# Mutating a nanobody against cereblon

The target is cereblon from the aphid Schizaphis graminum, possibly just one domain of the protein. The binder is a nanobody of 116 residues.

Target sequence: MQKFMCARSGCGIPICNMSNVFPMSPEGPQGTYCNSWGKIHDMITVTELDEDLNVTTVGTPSTECCWFPGYQWTIIMCPNCHSHLGWNYLVEDNLPLTPKLFYGLCVSAITSIKDYLVPDRERLEEINDGEMLITF

Starting binder sequence: EVQLQASGGGLVQAGGSLRLSCAASRSLSDFISMGWYRQAPGKQRELVASIFIDGKTNYPDSVKGRFAISRDNAENTVYLQMNSLKPEDTAVYYCNTELDADDEFWGQGTQVTVSS

Predicted structure:
């Protein structure tokens, strides 16, 4: 089974199974998102983190400039090296959206043991480094 | 771009104290996290203190209770107060800041030497 690992030099703890990748947007599980300051993040969405991984959350949930309507985001940090991993996304109260909780991982924050991608559909696309790209 | 200037290292007797400073070239409120790392010869670099944008701090057991990270937003400076120093604390200490997963920055090291 292939895993994403924390990419910080000297860390490398496991984050989640690569099989947890899912397409949260029509463009696929990996996308480019621009925050309110103009910073561009390359992000991949996953359904779950490893059960024993206790990510550090920073701040409180916010809906400001959220890239996924109906969700609130919270910053998540690696529990081992404290580098920024990305965000969790929790559905706003009483909205009938699925999934209720998912995670966006900054591609720069993760690396993999093996170089492949498992697409959920034909138009998806990738983890870098010679990985099979998910295309739309 | 972020420039970090670490200072305050030196030679100190066991049981003594030092305070390290890390001056940043931009507002500390822009960083999601700030921290101090150390590396002794032949060892891997290790985290010794971190402070997040929300004020939470974190320390490994080896320094918990002896080291304290703090910041002064008016001076754009992060501090590491090191008390009850031991010879095993001898290392080069580096400060680090992170805007996000894509942008982290490192200061040049400052040597701390604790004599027995």

Residues are numbered sequentially along each chain, not by an antibody scheme. All structures and binding effects here come from computer prediction, not from laboratory measurement.

The site on the target spans strand residues K39 to H41, T56 to V58, I75, M77 and C106, loop residues including R8, G59 and C81 to H84, and helical S108. At the start, the binder's CDR2 loop lies against target T56 to G59 and H82, while its acidic CDR3 meets target R8, K39 and H84.

Mutations are always in the binder. Each mutant is compared with the parent sequence, meaning the best design up to that point.

## F52->Y + D103->E

Q: What does F52->Y + D103->E do to the binder's affinity for the target?

A: It raises predicted affinity greatly, and this mutant becomes the parent sequence. In CDR2, Y52 keeps the phenylalanine's packing against target T56, V58, M77 and H82 and adds a hydrogen bond to H82. In CDR3, the longer E103 preserves the salt bridge to target K39. Binder Y37 and S50 lose their hydrogen bonds to the target. The tyrosine hydroxyl or the glutamate's reach could explain the gain, but their effects cannot be separated.

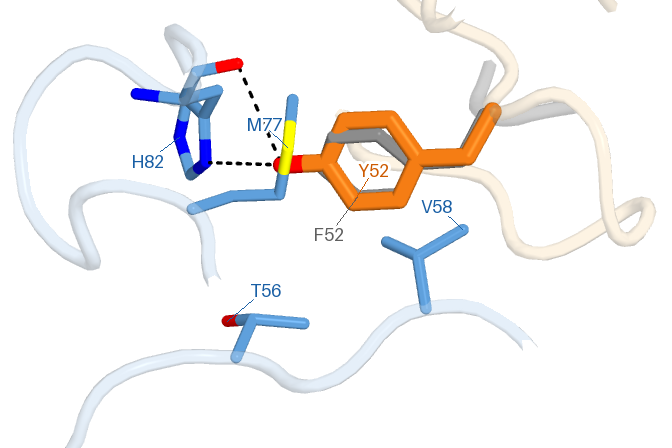
F52->Y beside target T56, V58, M77 and H82, with the old side chain gray, the new one orange and target residues blue. Only one of the repeated predictions is pictured each time, with dashes for its possible hydrogen bonds; a bond that most other predictions lack is treated as absent in the text.

## Y52->E + N58->S

Q: Might the Y52->E + N58->S mutant be expected to bind more poorly?

A: Yes, far poorer binding is expected, and the model cannot place the binder reliably. In the parent sequence, Y52 covers target V58 and M77, and N58, also in CDR2, rests on target H82. A charge on that greasy patch may be costly, though shortening residue 58 could contribute too.

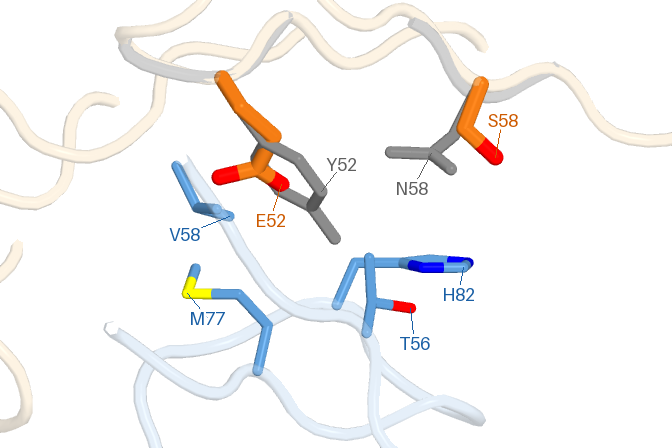
Y52->E + N58->S laid onto the earlier design's pose, near target T56, V58, M77 and H82.

## D100->E

Q: Judge the D100->E mutant: does binding to the target drop?

A: Yes, predicted binding drops sharply, and no dependable pose emerges. D100 in CDR3 forms a salt bridge with target K39 and sits against H41. Glutamate has the same charge with an extra methylene, which suggests that this spot demands the right length as well.

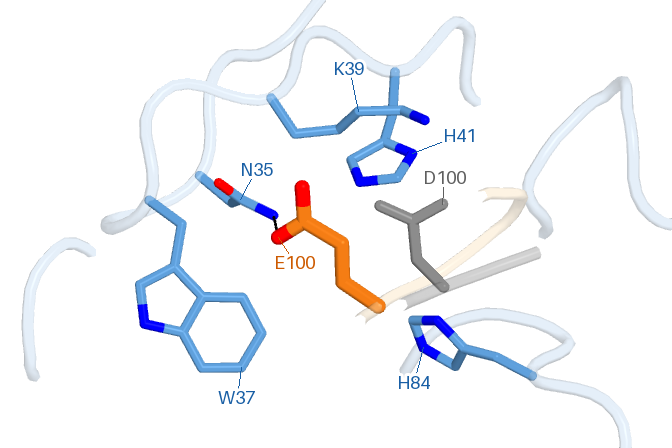
D100->E with target N35, W37, K39, H41 and H84.

## E98->Y + D100->Q

Q: Would you expect E98->Y + D100->Q to help this binder engage the target?

A: No, it should hinder engagement severely. In CDR3, Y98 still lies against target S83 and H84, but a hydrogen bond replaces the salt bridge to R8, and the bond to the H84 backbone disappears. Q100 leaves target K39 and H41 for W37. Binder Y37 regains its hydrogen bonds, while A101 slips off target C106. Removing acids that face basic residues is a plausible cause.

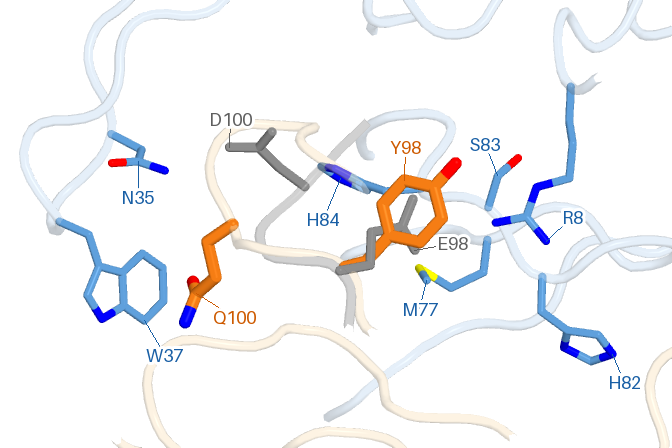
E98->Y + D100->Q among target R8, W37, S83 and H84.

## Y52->V

Q: Would Y52->V be a step backward for this binder?

A: No, the prediction is more like standing still, and the parent sequence keeps Y52. Valine touches only target H82, giving up the hydrogen bond to it and the packing on T56, V58 and M77. Binder I32, L47 and D54 also lose packing, but S33 now bonds to the target H82 backbone and Y37 to target R8. These gains may compensate, so an aromatic ring seems dispensable here.

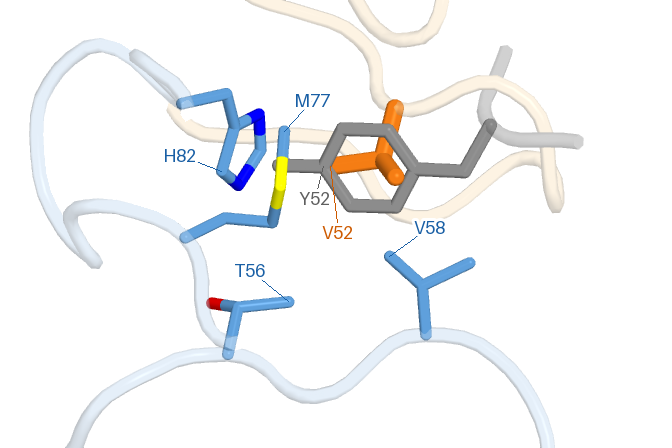
Y52->V next to target T56, V58, M77 and H82.

## K56->Y + E98->D

Q: What does K56->Y + E98->D do to affinity?

A: It lowers predicted affinity steeply and leaves the binder's placement uncertain. K56 in CDR2 normally hydrogen bonds to the backbone of target T57, while E98 reaches target R8 and the H84 backbone. Aspartate may be too short to span them, and tyrosine may be a poor stand-in for a flexible lysine. Either could be responsible.

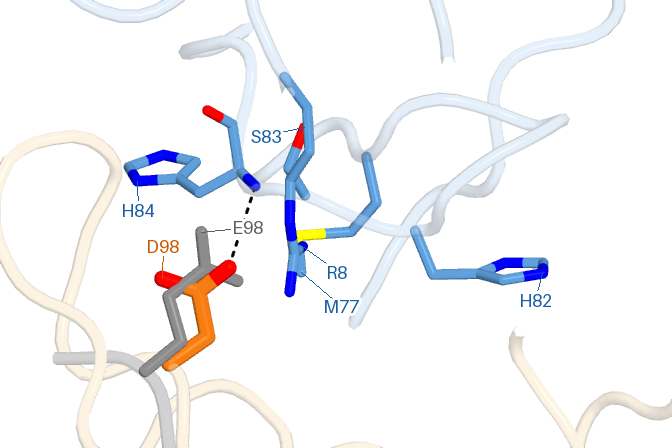
E98->D near target R8, S83 and H84.

## A101->F

Q: Might the A101->F mutant be expected to bind more poorly?

A: Yes, much poorer binding is expected. A101 in CDR3 nestles against target H84, C106 and A109, and its backbone hydrogen bonds to H84 and S108. Phenylalanine gains contact with target H41 but loses S108 and A109. Binder E98 and I32 shed packing as well, as if the ring were too bulky and pushed its surroundings out of place.

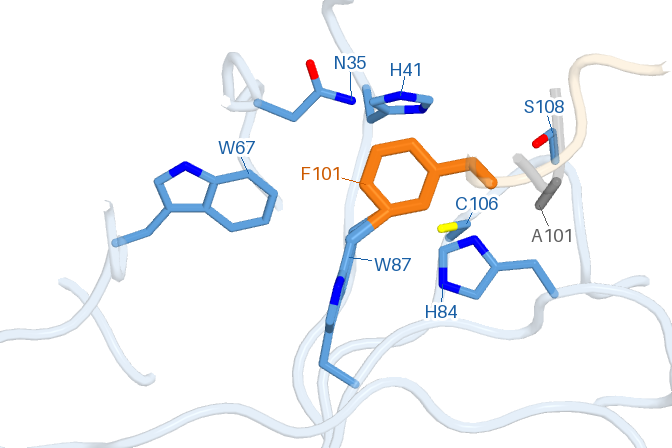
A101->F among target H41, H84, C106 and S108.

## K56->S + E104->Y

Q: Judge the K56->S + E104->Y mutant: does binding drop?

A: Yes, it is predicted to fall a long way, with no trustworthy pose. Serine probably cannot reach the target T57 backbone as K56 does, and tyrosine cannot reproduce the salt bridge between E104 in CDR3 and target R8. Which loss matters more is unresolved.

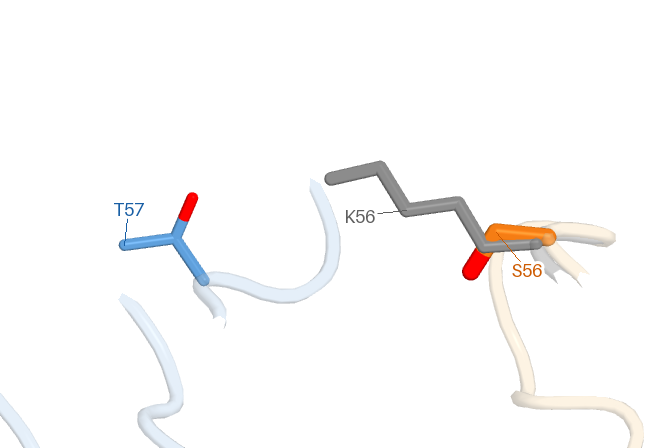
K56->S laid onto the earlier design's pose, beside target T57.

## D30->Y

Q: Would you expect D30->Y to help this binder engage the target?

A: Yes, it should help, and the mutant becomes the parent sequence. Neither aspartate nor tyrosine at this CDR1 position makes lasting contact with the target, so the contacts do not explain the improvement.

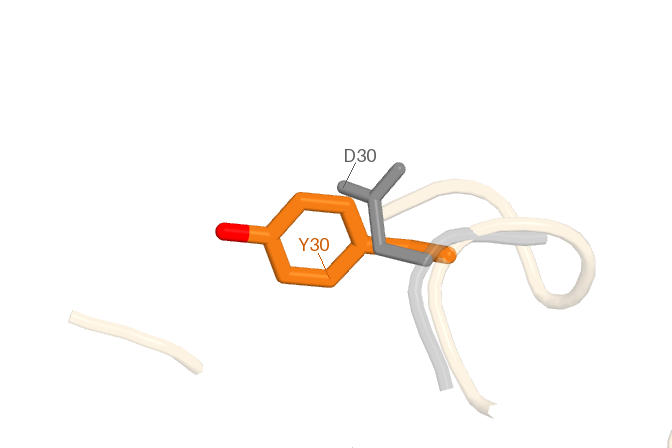
D30->Y, with no target residue close enough to be drawn.

## S50->R + N58->F

Q: Would S50->R + N58->F be a step backward?

A: No, it is a predicted step forward, and both mutations enter the parent sequence. In CDR2, S50 only grazes target H82, whereas R50 packs against it. F58 takes over the asparagine's contact with the same histidine, and binder Y52 stops packing there but keeps its hydrogen bond. Flat guanidinium and phenyl groups both suit a histidine ring, so the pair may enclose it better.

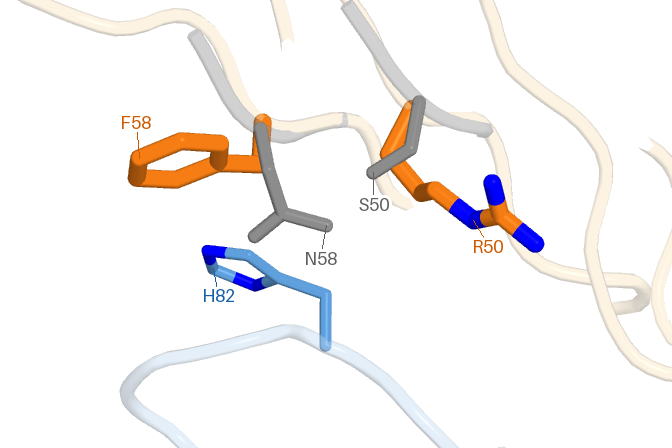
S50->R + N58->F around target H82.

## D54->M + D100->Q

Q: What does D54->M + D100->Q do to affinity?

A: Computed affinity falls heavily, and the model finds no convincing pose. D54 in CDR2 lies against target V58 and G59 and hydrogen bonds to the G59 backbone, a job that methionine is poorly equipped for. Glutamine, meanwhile, lacks the charge that D100 offers target K39. Both changes may contribute.

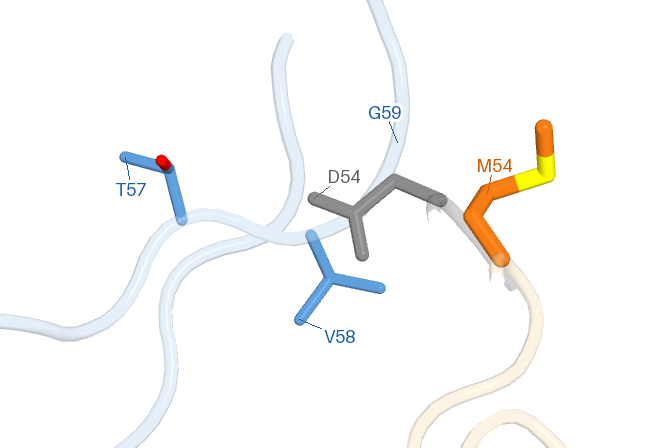
D54->M beside target T57, V58 and G59.

## Y30->D + R50->S

Q: Might the Y30->D + R50->S mutant be expected to bind more poorly?

A: Yes, poorer binding is expected when these earlier mutations are undone. Residue 30 just brushes target W37 in either form, while serine at 50 gives up the arginine's packing on target H82. That lost packing may matter, but D30->Y helped on its own, so its reversal could account for the decline too.

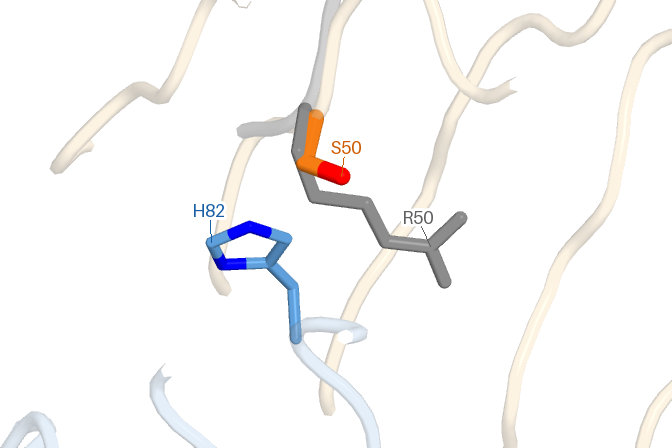
R50->S next to target H82.

## S33->N + N96->Y

Q: Judge the S33->N + N96->Y mutant: does binding drop?

A: Yes, it drops in the prediction. S33 in CDR1 skims target M77 and H82, and asparagine extends this faint contact to S83 and H84. In CDR3, Y96 brushes target R8 and S83, where N96 had no regular partner. Binder R50 and Y52 even gain contacts with target H82, so the contacts offer no clear reason for the loss.

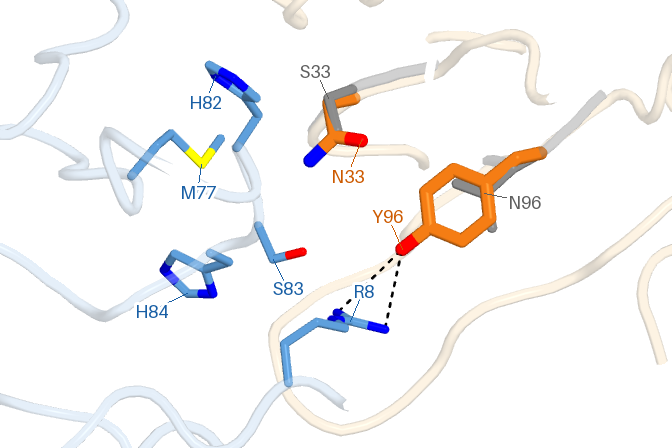
S33->N + N96->Y near target R8, M77, H82, S83 and H84.

## Y52->R

Q: Would you expect Y52->R to help the binder engage the target?

A: No, it should hinder engagement badly. Arginine hydrogen bonds to target T56 and the T57 backbone and still touches M77, but abandons V58 and H82. Binder L47 and R50 shift toward target C81, while I32 and D54 lose packing. Since valine is tolerated and the glutamate-bearing mutant also fares badly, this position appears to prefer an uncharged side chain.

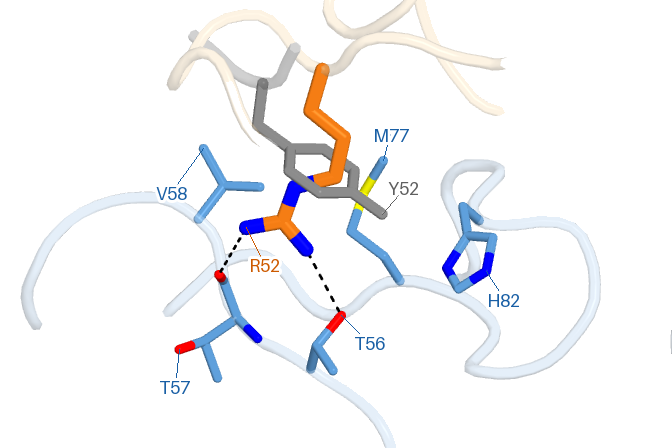
Y52->R with target T56, T57, V58, M77 and H82.

## D54->N

Q: Would D54->N be a step backward?

A: Yes, modelled binding worsens greatly. Asparagine is nearly the same shape as aspartate and stays against target V58, yet it loses both the packing on G59 and the hydrogen bond to its backbone. A charged carboxylate is the stronger hydrogen bond acceptor, which may be what this stretch of backbone needs.

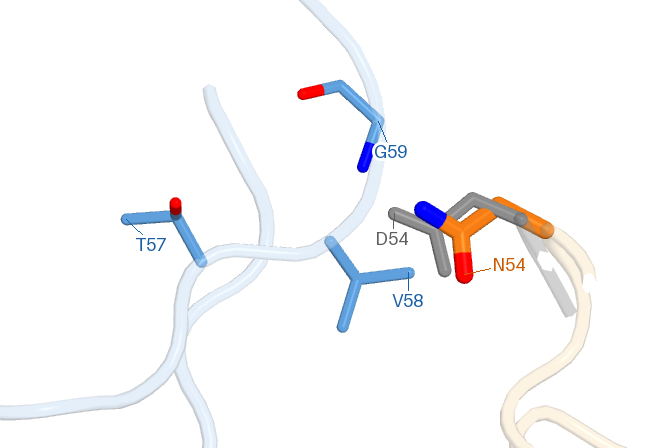
D54->N alongside target T57, V58 and G59.

## S33->F

Q: What does S33->F do to affinity?

A: It lowers predicted affinity drastically, and no reliable complex is found. Serine makes only glancing contact with target M77 and H82, but that need not mean there is room to spare. The asparagine-bearing mutant also loses ground, so crowding is a reasonable guess.

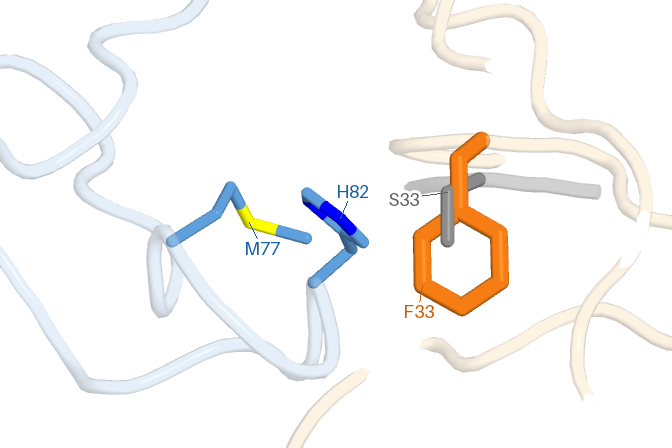
S33->F near target M77 and H82.

## A101->V + E103->A

Q: Might the A101->V + E103->A mutant be expected to bind more poorly?

A: Yes, far poorer binding is expected. V101 keeps the packing on target H84, C106 and A109 but, like phenylalanine, loses the backbone hydrogen bond to S108. A103 cannot form a salt bridge with target K39, and binder E98 loses its packing on target H84. Extra bulk, lost charge or both could be the cause.

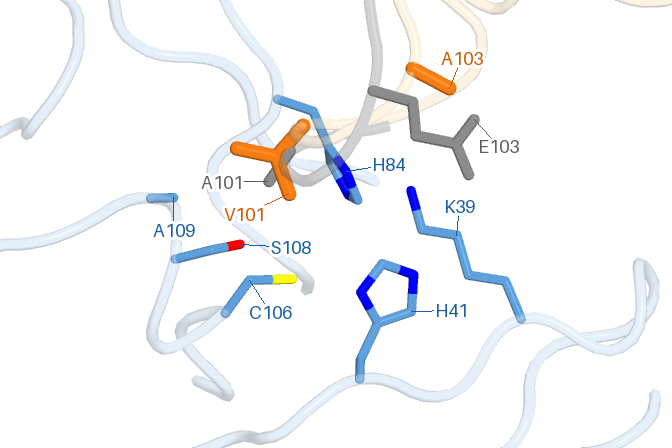
A101->V + E103->A among target K39, H41, H84, C106, S108 and A109.

## The resulting design

The best design overall carries D30->Y + S50->R + F52->Y + N58->F + D103->E. It is predicted to bind far better than the starting nanobody, with a confidently modelled interface.

Final binder sequence: EVQLQASGGGLVQAGGSLRLSCAASRSLSYFISMGWYRQAPGKQRELVARIYIDGKTFYPDSVKGRFAISRDNAENTVYLQMNSLKPEDTAVYYCNTELDADEEFWGQGTQVTVSS

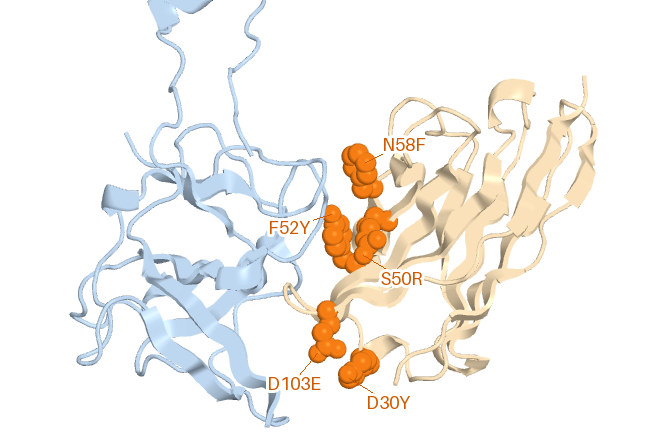
The whole final complex, with the target pale blue, the binder pale orange and side chains that differ from the start as orange spheres.

## What this target wants from a binder

The predictions favor an acidic CDR3. Binder D100, D102 and E103 pair with target K39, E104 pairs with target R8, and E98 holds the target H84 backbone. Position 100 seems to need aspartate itself, while the evidence for E98, E103 and E104 comes from combined mutations. Alanine at 101 appears best sized to fit against target H84 and C106 while its backbone bonds to S108.

In CDR2, the predictions favor aspartate at 54 for the target G59 backbone and, less certainly, lysine at 56 for the T57 backbone. Position 52, beside target V58 and M77, suits an uncharged residue such as tyrosine or valine. R50 and F58 together suit target H82. In CDR1, I32 covers target I75 and M77, and tyrosine at 30 helps for reasons that remain unclear.

The changes to avoid, by these predictions, are bulk at binder positions 33 and 101, charge at 52, and neutralizing or resizing the contacting acids without checking each one. Even swaps as mild as D54->N and D100->E carry a large computed cost.